Engineer: The target is the Stress responsive A/B Barrel Domain from Flavobacteriaceae.

Target sequence: MNKGFIYIFLIFCCSTACQKRTEFHHVLLYTWSEVTETHEKEAFLELFENLPSKIEGLENVSIAKVENSVDGHDVVVDMTFQSKTFLKNYQNHPNHQKIEHLADKIIRDYSYFQYALK

Starting minibinder: QKIIAYLIAGVKLDIDKDEVTDEDLIEIAKDLIKEVSPEAKELTISKEFSNSPNYASFEATSKELPNVEYIAVYVKKENILVLLKFEEIEEEEQ

A model of the two together, with the target as the first chain:
Amino acid sequence: MNKGFIYIFLIFCCSTACQKRTEFHHVLLYTWSEVTETHEKEAFLELFENLPSKIEGLENVSIAKVENSVDGHDVVVDMTFQSKTFLKNYQNHPNHQKIEHLADKIIRDYSYFQYALK
Amino acid sequence: QKIIAYLIAGVKLDIDKDEVTDEDLIEIAKDLIKEVSPEAKELTISKEFSNSPNYASFEATSKELPNVEYIAVYVKKENILVLLKFEEIEEEEQ
């Protein structure tokens, strides 16, 4: 005697069709002023390290000493945003202005470039 | 509005860097702030005390100087507390 079973297969539509945001990098290259002391450089870099906790859409800040550069820069700060639209959250943030004005005393020269990962 | 940044001090601690506490850093920073800004009688330390392998940092403000913010950064490798000041000023209108 067979009793009928109804099997309901619930397909969880995980948002797998959700397009991943295009990771966006804002990369800063700095050259220290000749008079800048080591602890001043470190304090400046720490301001960048705190930004991901304060700025929506900024996922990570990576800081590295430049070993070789044709342009002669000393340090790279690589800021990773969830997408390009979040860059303005950094550009408009009060902590960005603090960094810029401190850079006027610590940085001799800077440049930047941006890229997106697909 | 315009912000002026100041590098106030880089102070080597007498405390062994392996024994430095957050409370030590706060007290040293408060003493430095009161030395340079005696009008800042009541200092408020930010809730967001940052602590990483290389740094510890926090912010301080006072109601007496509402346009000023201090940031203290302890550089663990050097055993040095760096005090920064940021002052917001108004630009002149024509």

Analyst: All structures and binding effects here are computed and would need confirming by experiment.

Engineer: The first variant makes Ile3Phe and Leu84Glu in the binder. Ile3 touches target His101, and Leu84 touches target Leu47 and Leu102.

Analyst: The modelled interaction is essentially unchanged, so the baseline stays. Phe3 keeps the backbone hydrogen bond to target His101 and also reaches Gln97 and Lys98. Glu84 still meets both leucines, perhaps through its nonpolar stem.

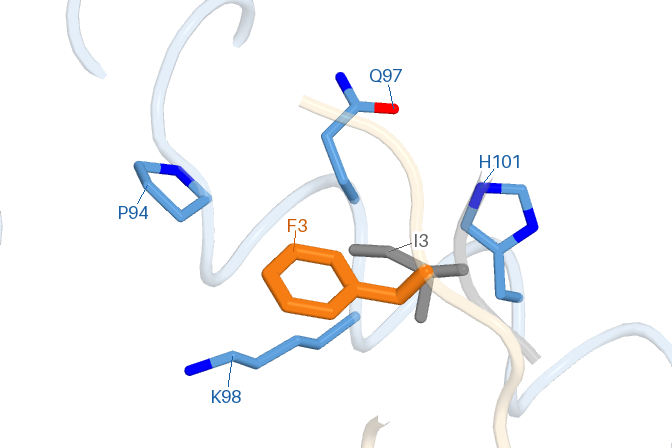
Ile3Phe near target Gln97, Lys98 and His101, with the old side chain gray, the new one orange and target residues blue. Here and below, any dashes link polar atoms that lie close in one sampled model; some don't hold up in repeat predictions, and the text doesn't count them.

Engineer: What about Glu59Gln with Ile80Leu? Glu59 forms a salt bridge with target Lys54, and Ile80 rests against target His39.

Analyst: The pair is predicted to destabilize the complex severely, leaving no reliable pose. Neutral glutamine cannot form that salt bridge, though leucine's different branching may also matter.

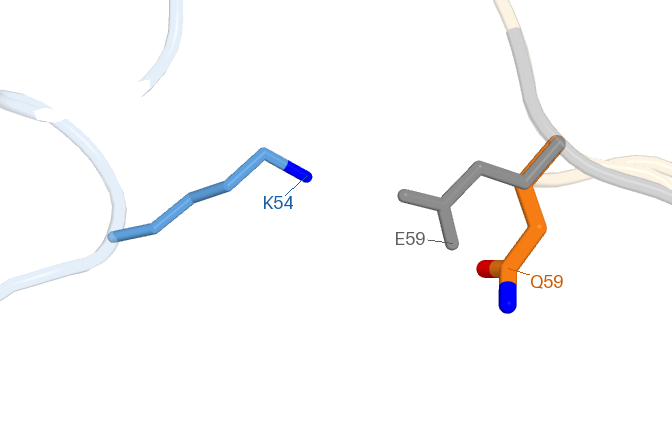
Glu59Gln, overlaid on the baseline pose, near target Lys54.

Engineer: And Glu59Asp with Ile80Leu, at those same contacts?

Analyst: This also underperforms badly in silico, with no dependable placement. Aspartate keeps the charge but may be too short to reach target Lys54. Alternatively, the shared Ile80Leu could explain both results.

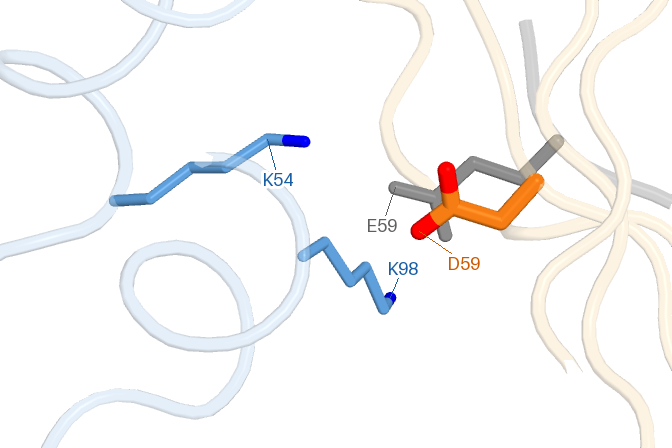
Glu59Asp with target Lys54 and Lys98.

Engineer: Next come Ala5Lys and Ser57Ala. Ala5 sits against target His101 and Leu102, its backbone bonding to Lys105. Ser57 hydrogen-bonds to target Glu46 and Asn50.

Analyst: Expected affinity drops sharply, and the binder's position becomes uncertain. Alanine lacks the hydroxyl for those bonds, while lysine may crowd a snug site.

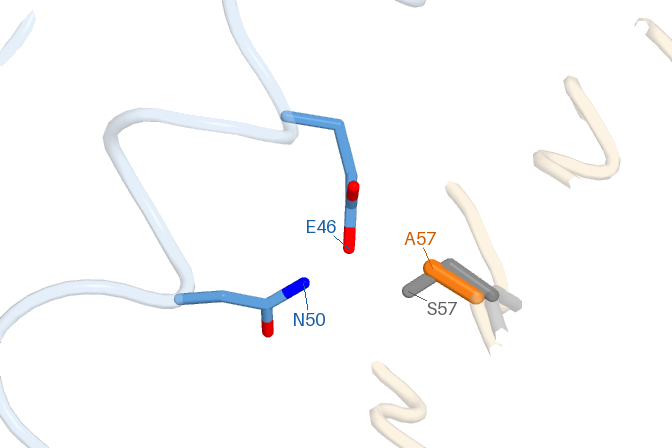
Ser57Ala, overlaid on the baseline pose, near target Glu46 and Asn50.

Engineer: How about Ile3Arg and Ser52Asn? Ile3 lies on target His101, while Ser52 only grazes target Glu49.

Analyst: The modelled interaction gets much weaker, with no clear binding mode. Arginine might be repelled by nearby target Lys98, but the mutations aren't tested separately.

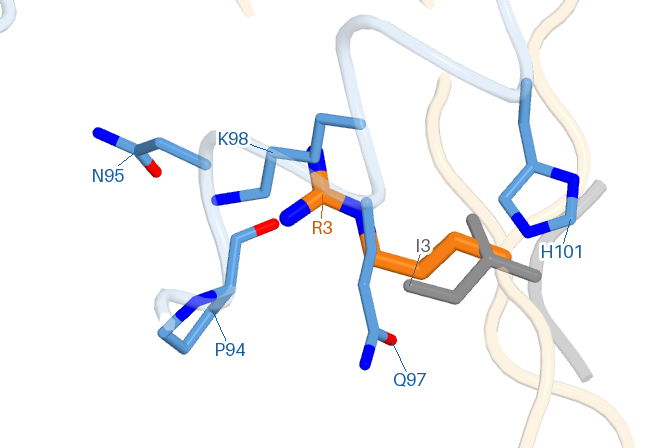
Ile3Arg, overlaid on the baseline pose, near target Gln97, Lys98 and His101.

Engineer: Take Tyr6Ser and Val73Ala. Tyr6 brushes target Lys105, and Val73 packs against target Ala43 and Glu46.

Analyst: They are expected to reduce affinity, and the pose is unresolved. Alanine could leave a gap against the target helix, or losing the tyrosine could unsettle the binder's fold.

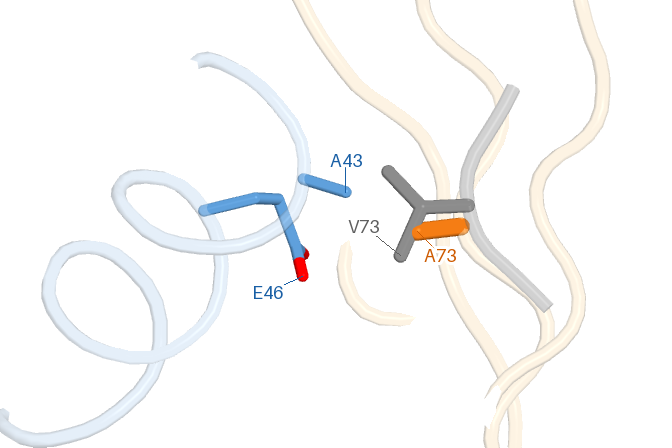
Val73Ala with target Ala43 and Glu46.

Engineer: And Ala5Val with Phe86Asp? Ala5 adjoins target His101 and Leu102, and Phe86 leans on target Lys98.

Analyst: The predicted complex is greatly destabilized and has no trustworthy geometry. Aspartate could pair with lysine but gives up the ring's broad packing surface, and valine may be too bulky.

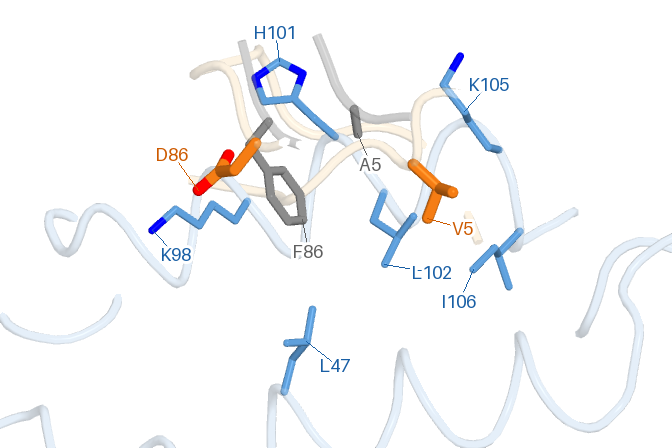
Ala5Val and Phe86Asp, overlaid on the baseline pose, near target Leu47, Lys98, His101 and Leu102.

Engineer: Now Tyr55Arg and Val82Ile. Tyr55 lies across target Glu42, Glu46 and Glu49, hydrogen-bonding to Glu42. Val82 contacts target His39 and Ala43.

Analyst: This variant strongly outperforms in silico and becomes the baseline, with both mutations carried forward. Arg55 forms salt bridges with those glutamates, which line one face of a helix. Ile82 keeps valine's partners, so charge complementarity is the likelier cause. Elsewhere, binder Ile3 gains packing on target Pro94, Gln97 and Lys98, while binder Ile71 eases off target Leu47.

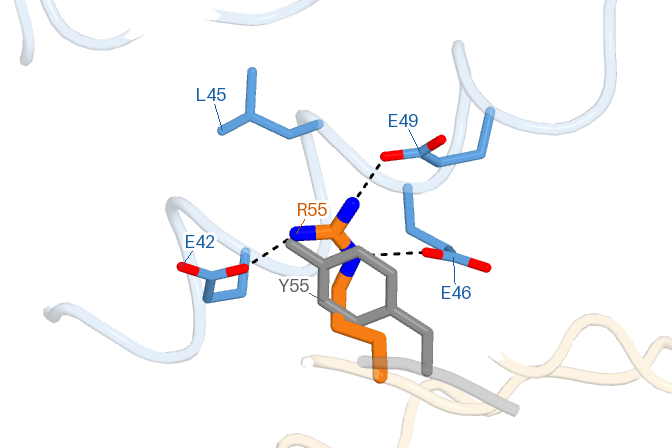
Tyr55Arg with target Glu42, Glu46 and Glu49.

Engineer: From there, what do Glu19Lys and Arg55Asn do? Glu19, in a loop, has no lasting target contact, and Arg55 bridges the glutamates.

Analyst: They are expected to reduce affinity considerably. Asn55 hydrogen-bonds to target Glu42 and Glu46, but the salt bridges vanish. Lys19 stays off the interface, which suggests the missing charge at 55 is responsible.

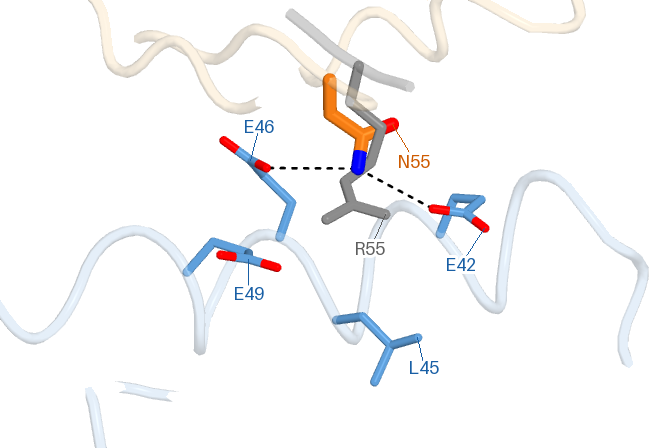
Arg55Asn with target Glu42, Glu46 and Glu49.

Engineer: Consider Glu59Gln with Leu84Arg. Glu59 pairs with target Lys54, and Leu84 now touches target Ala43.

Analyst: The modelled interaction weakens drastically, and no convincing pose emerges. The salt bridge is again removed, and arginine may fit poorly among the target's nonpolar residues, although glutamate was tolerated at 84.

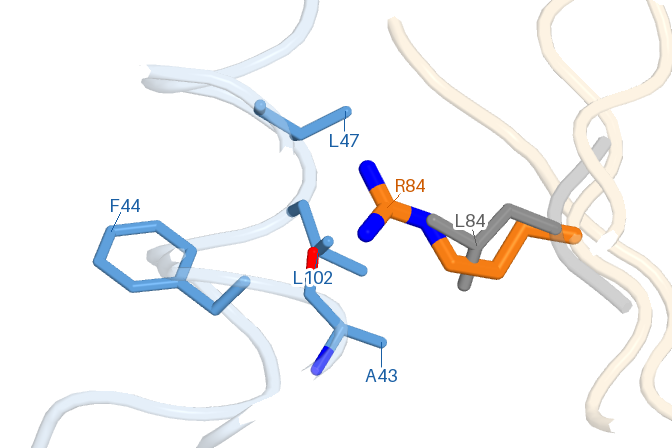
Leu84Arg, overlaid on the baseline pose, near target Ala43, Phe44, Leu47 and Leu102.

Engineer: What of Glu78Asp and Phe86Leu? Loop residue Glu78 touches target Thr38 and hydrogen-bonds to His39. Phe86 covers target Leu47 and Lys98.

Analyst: In silico, this underperforms by a wide margin. Asp78 loses steady contact, Leu86 retains only target Lys98, and binder Ala5 leaves target His101 and Leu102. Both replacements are smaller and probably fall short of their partners.

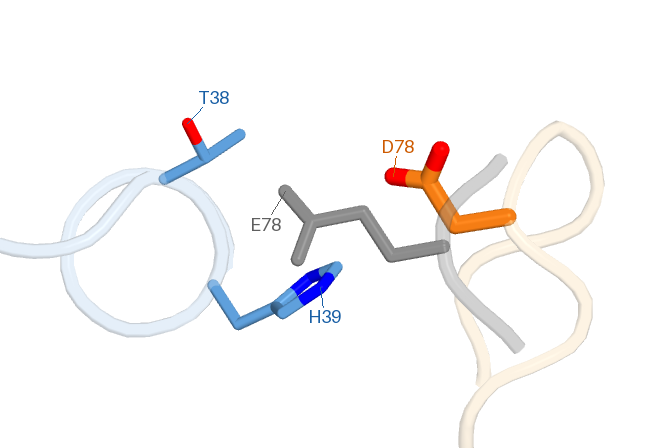
Glu78Asp with target Thr38 and His39.

Engineer: Then Ile71Tyr and Leu84Ile? Ile71 is just within reach of target Leu47, and Leu84 meets target Ala43.

Analyst: These are predicted to destabilize the complex. Tyr71 packs against target Leu47 and hydrogen-bonds to Asn50, while Ile84 trades target Ala43 for Leu102. Those contacts look reasonable and don't explain the loss.

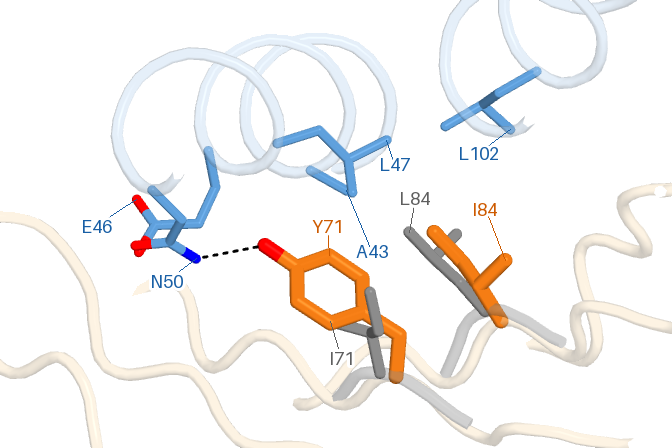
Ile71Tyr and Leu84Ile with target Ala43, Leu47, Asn50 and Leu102.

Engineer: How do Tyr6Trp and Arg55His fare? Tyr6 has no persistent target contact here, and Arg55 holds the acidic patch.

Analyst: Predicted affinity falls steeply. Trp6 merely skims target Lys105. His55 hydrogen-bonds to target Glu42 and Glu49 without salt bridges. Shorter and mostly neutral, histidine seems a poor substitute for arginine.

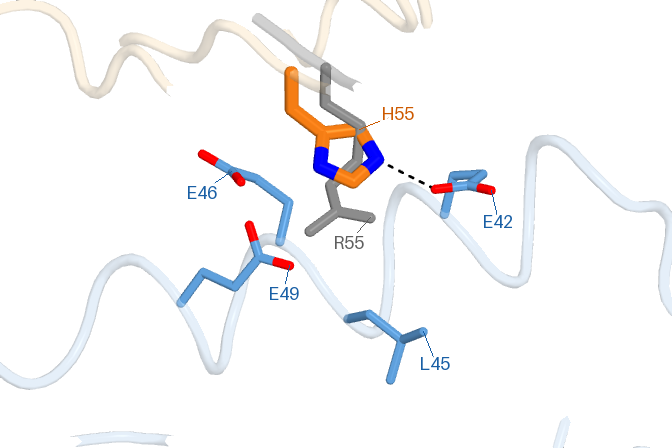
Arg55His with target Glu42, Glu46 and Glu49.

Engineer: Suppose we take Asn54Tyr and Phe86Glu. The binder's Asn54 lightly touches target Glu42, and Phe86 sits on target Leu47 and Lys98.

Analyst: The modelled interaction gets far weaker, without a settled pose. Aspartate, leucine and glutamate at 86 all accompany large losses, suggesting the ring matters, though each comes with another mutation.

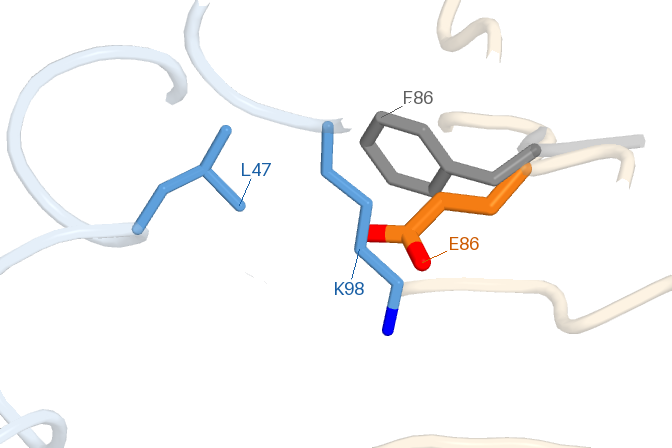
Phe86Glu, overlaid on the baseline pose, near target Leu47 and Lys98.

Engineer: And Arg55Met with Glu69Ile? Arg55 pairs with the target glutamates, and Glu69 with target Lys98.

Analyst: A major destabilization is predicted, and the binder cannot be placed reliably. Methionine offers length without charge, and isoleucine cannot form a salt bridge either, so electrostatic attraction is probably lost on both target helices.

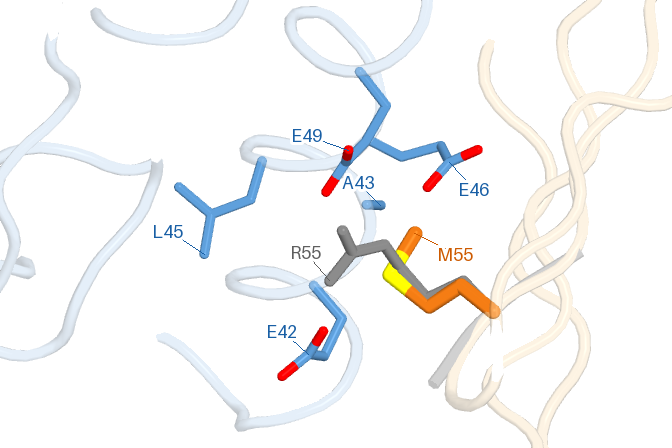
Arg55Met, overlaid on the baseline pose, near target Glu42, Glu46 and Glu49.

Engineer: What happens with Ala5Thr and Leu7Met? Ala5 contacts target His101 and Leu102, and Leu7 contacts target Glu40, Leu102 and Ile106.

Analyst: The variant underperforms in silico. Neither new residue holds a steady contact. Instead, binder Ile4 meets target Gln97, and binder Tyr6 meets target His101 and Leu102. The first strand appears to shift, perhaps because position 5 has little room.

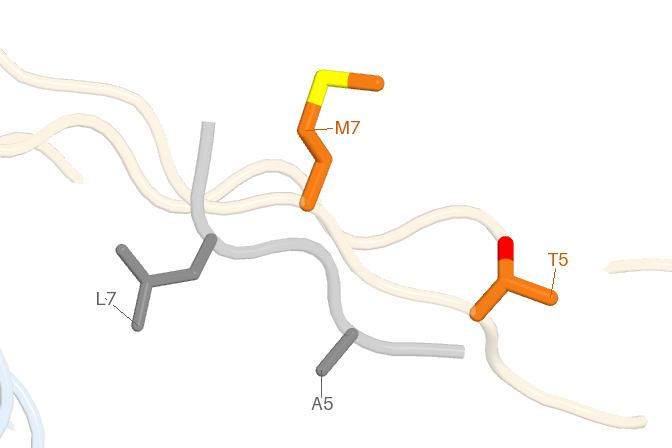
Ala5Thr and Leu7Met, with the baseline binder overlaid on the new pose and no target residue close enough to draw.

Engineer: What about Gly10Ser and Ile82Val? Gly10 makes no regular target contact, and Ile82 rests on target His39 and Ala43.

Analyst: Together they are expected to enhance affinity, and both enter the baseline. Ser10 packs against and hydrogen-bonds to target His39, while binder Glu78 loses a hydrogen bond to that residue. Val82 keeps the same partners as isoleucine. The new hydroxyl plausibly helps, though its effect isn't isolated.

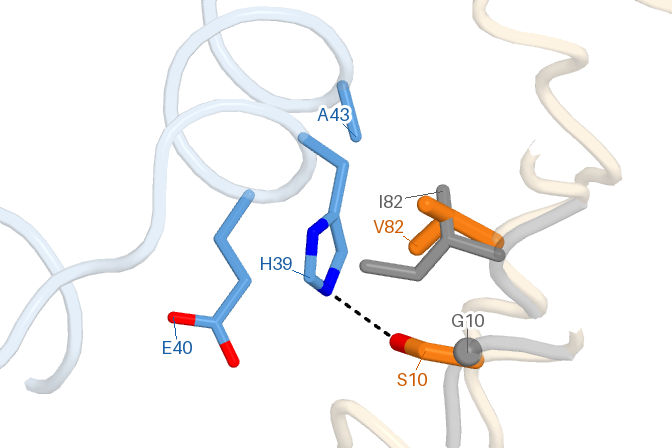
Ile82Val and Gly10Ser with target His39, Glu40 and Ala43.

Engineer: Which design is best overall?

Analyst: That last variant, which far outperforms the start in silico and has a confidently predicted interface. With position 82 back to valine, it differs only by Gly10Ser and Tyr55Arg.

Final sequence: QKIIAYLIASVKLDIDKDEVTDEDLIEIAKDLIKEVSPEAKELTISKEFSNSPNRASFEATSKELPNVEYIAVYVKKENILVLLKFEEIEEEEQ

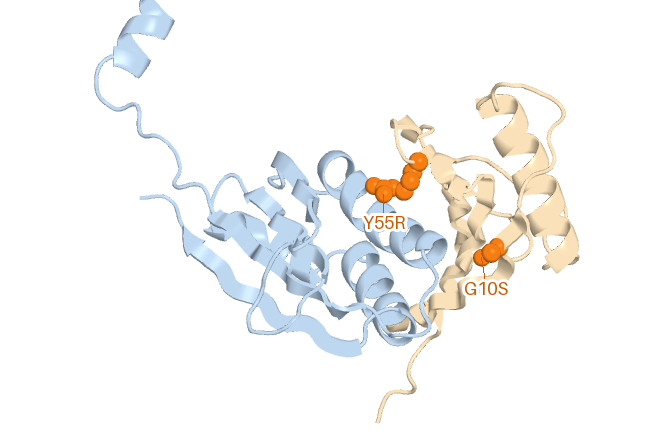
The final complex, with the target pale blue, the binder pale orange and the side chains that differ from the start as orange spheres.

Engineer: So what does this target want from a binder?

Analyst: The predictions favor a sheet laid across its helices, with matched charges around a nonpolar center. The clearest preference is a long, positive side chain, Arg55, facing target Glu42, Glu46 and Glu49. They also favor keeping binder Glu59 and Glu69 opposite target Lys54 and Lys98, and small hydroxyl residues at 10 and 57, for target His39 and for Glu46 and Asn50 respectively.

For packing, they favor binder Phe86 over target Leu47 and Lys98, a small Ala5 against target His101 and Leu102, and aliphatic residues at binder positions 7, 71, 73, 80 and 82. Positions 3 and 84 allow some variation, though variants with arginine at either fare badly. The changes to avoid are neutralizing the salt bridges, shortening the binder's glutamates, enlarging Ala5 and removing the ring at 86, bearing in mind that all of this is inferred from paired mutations.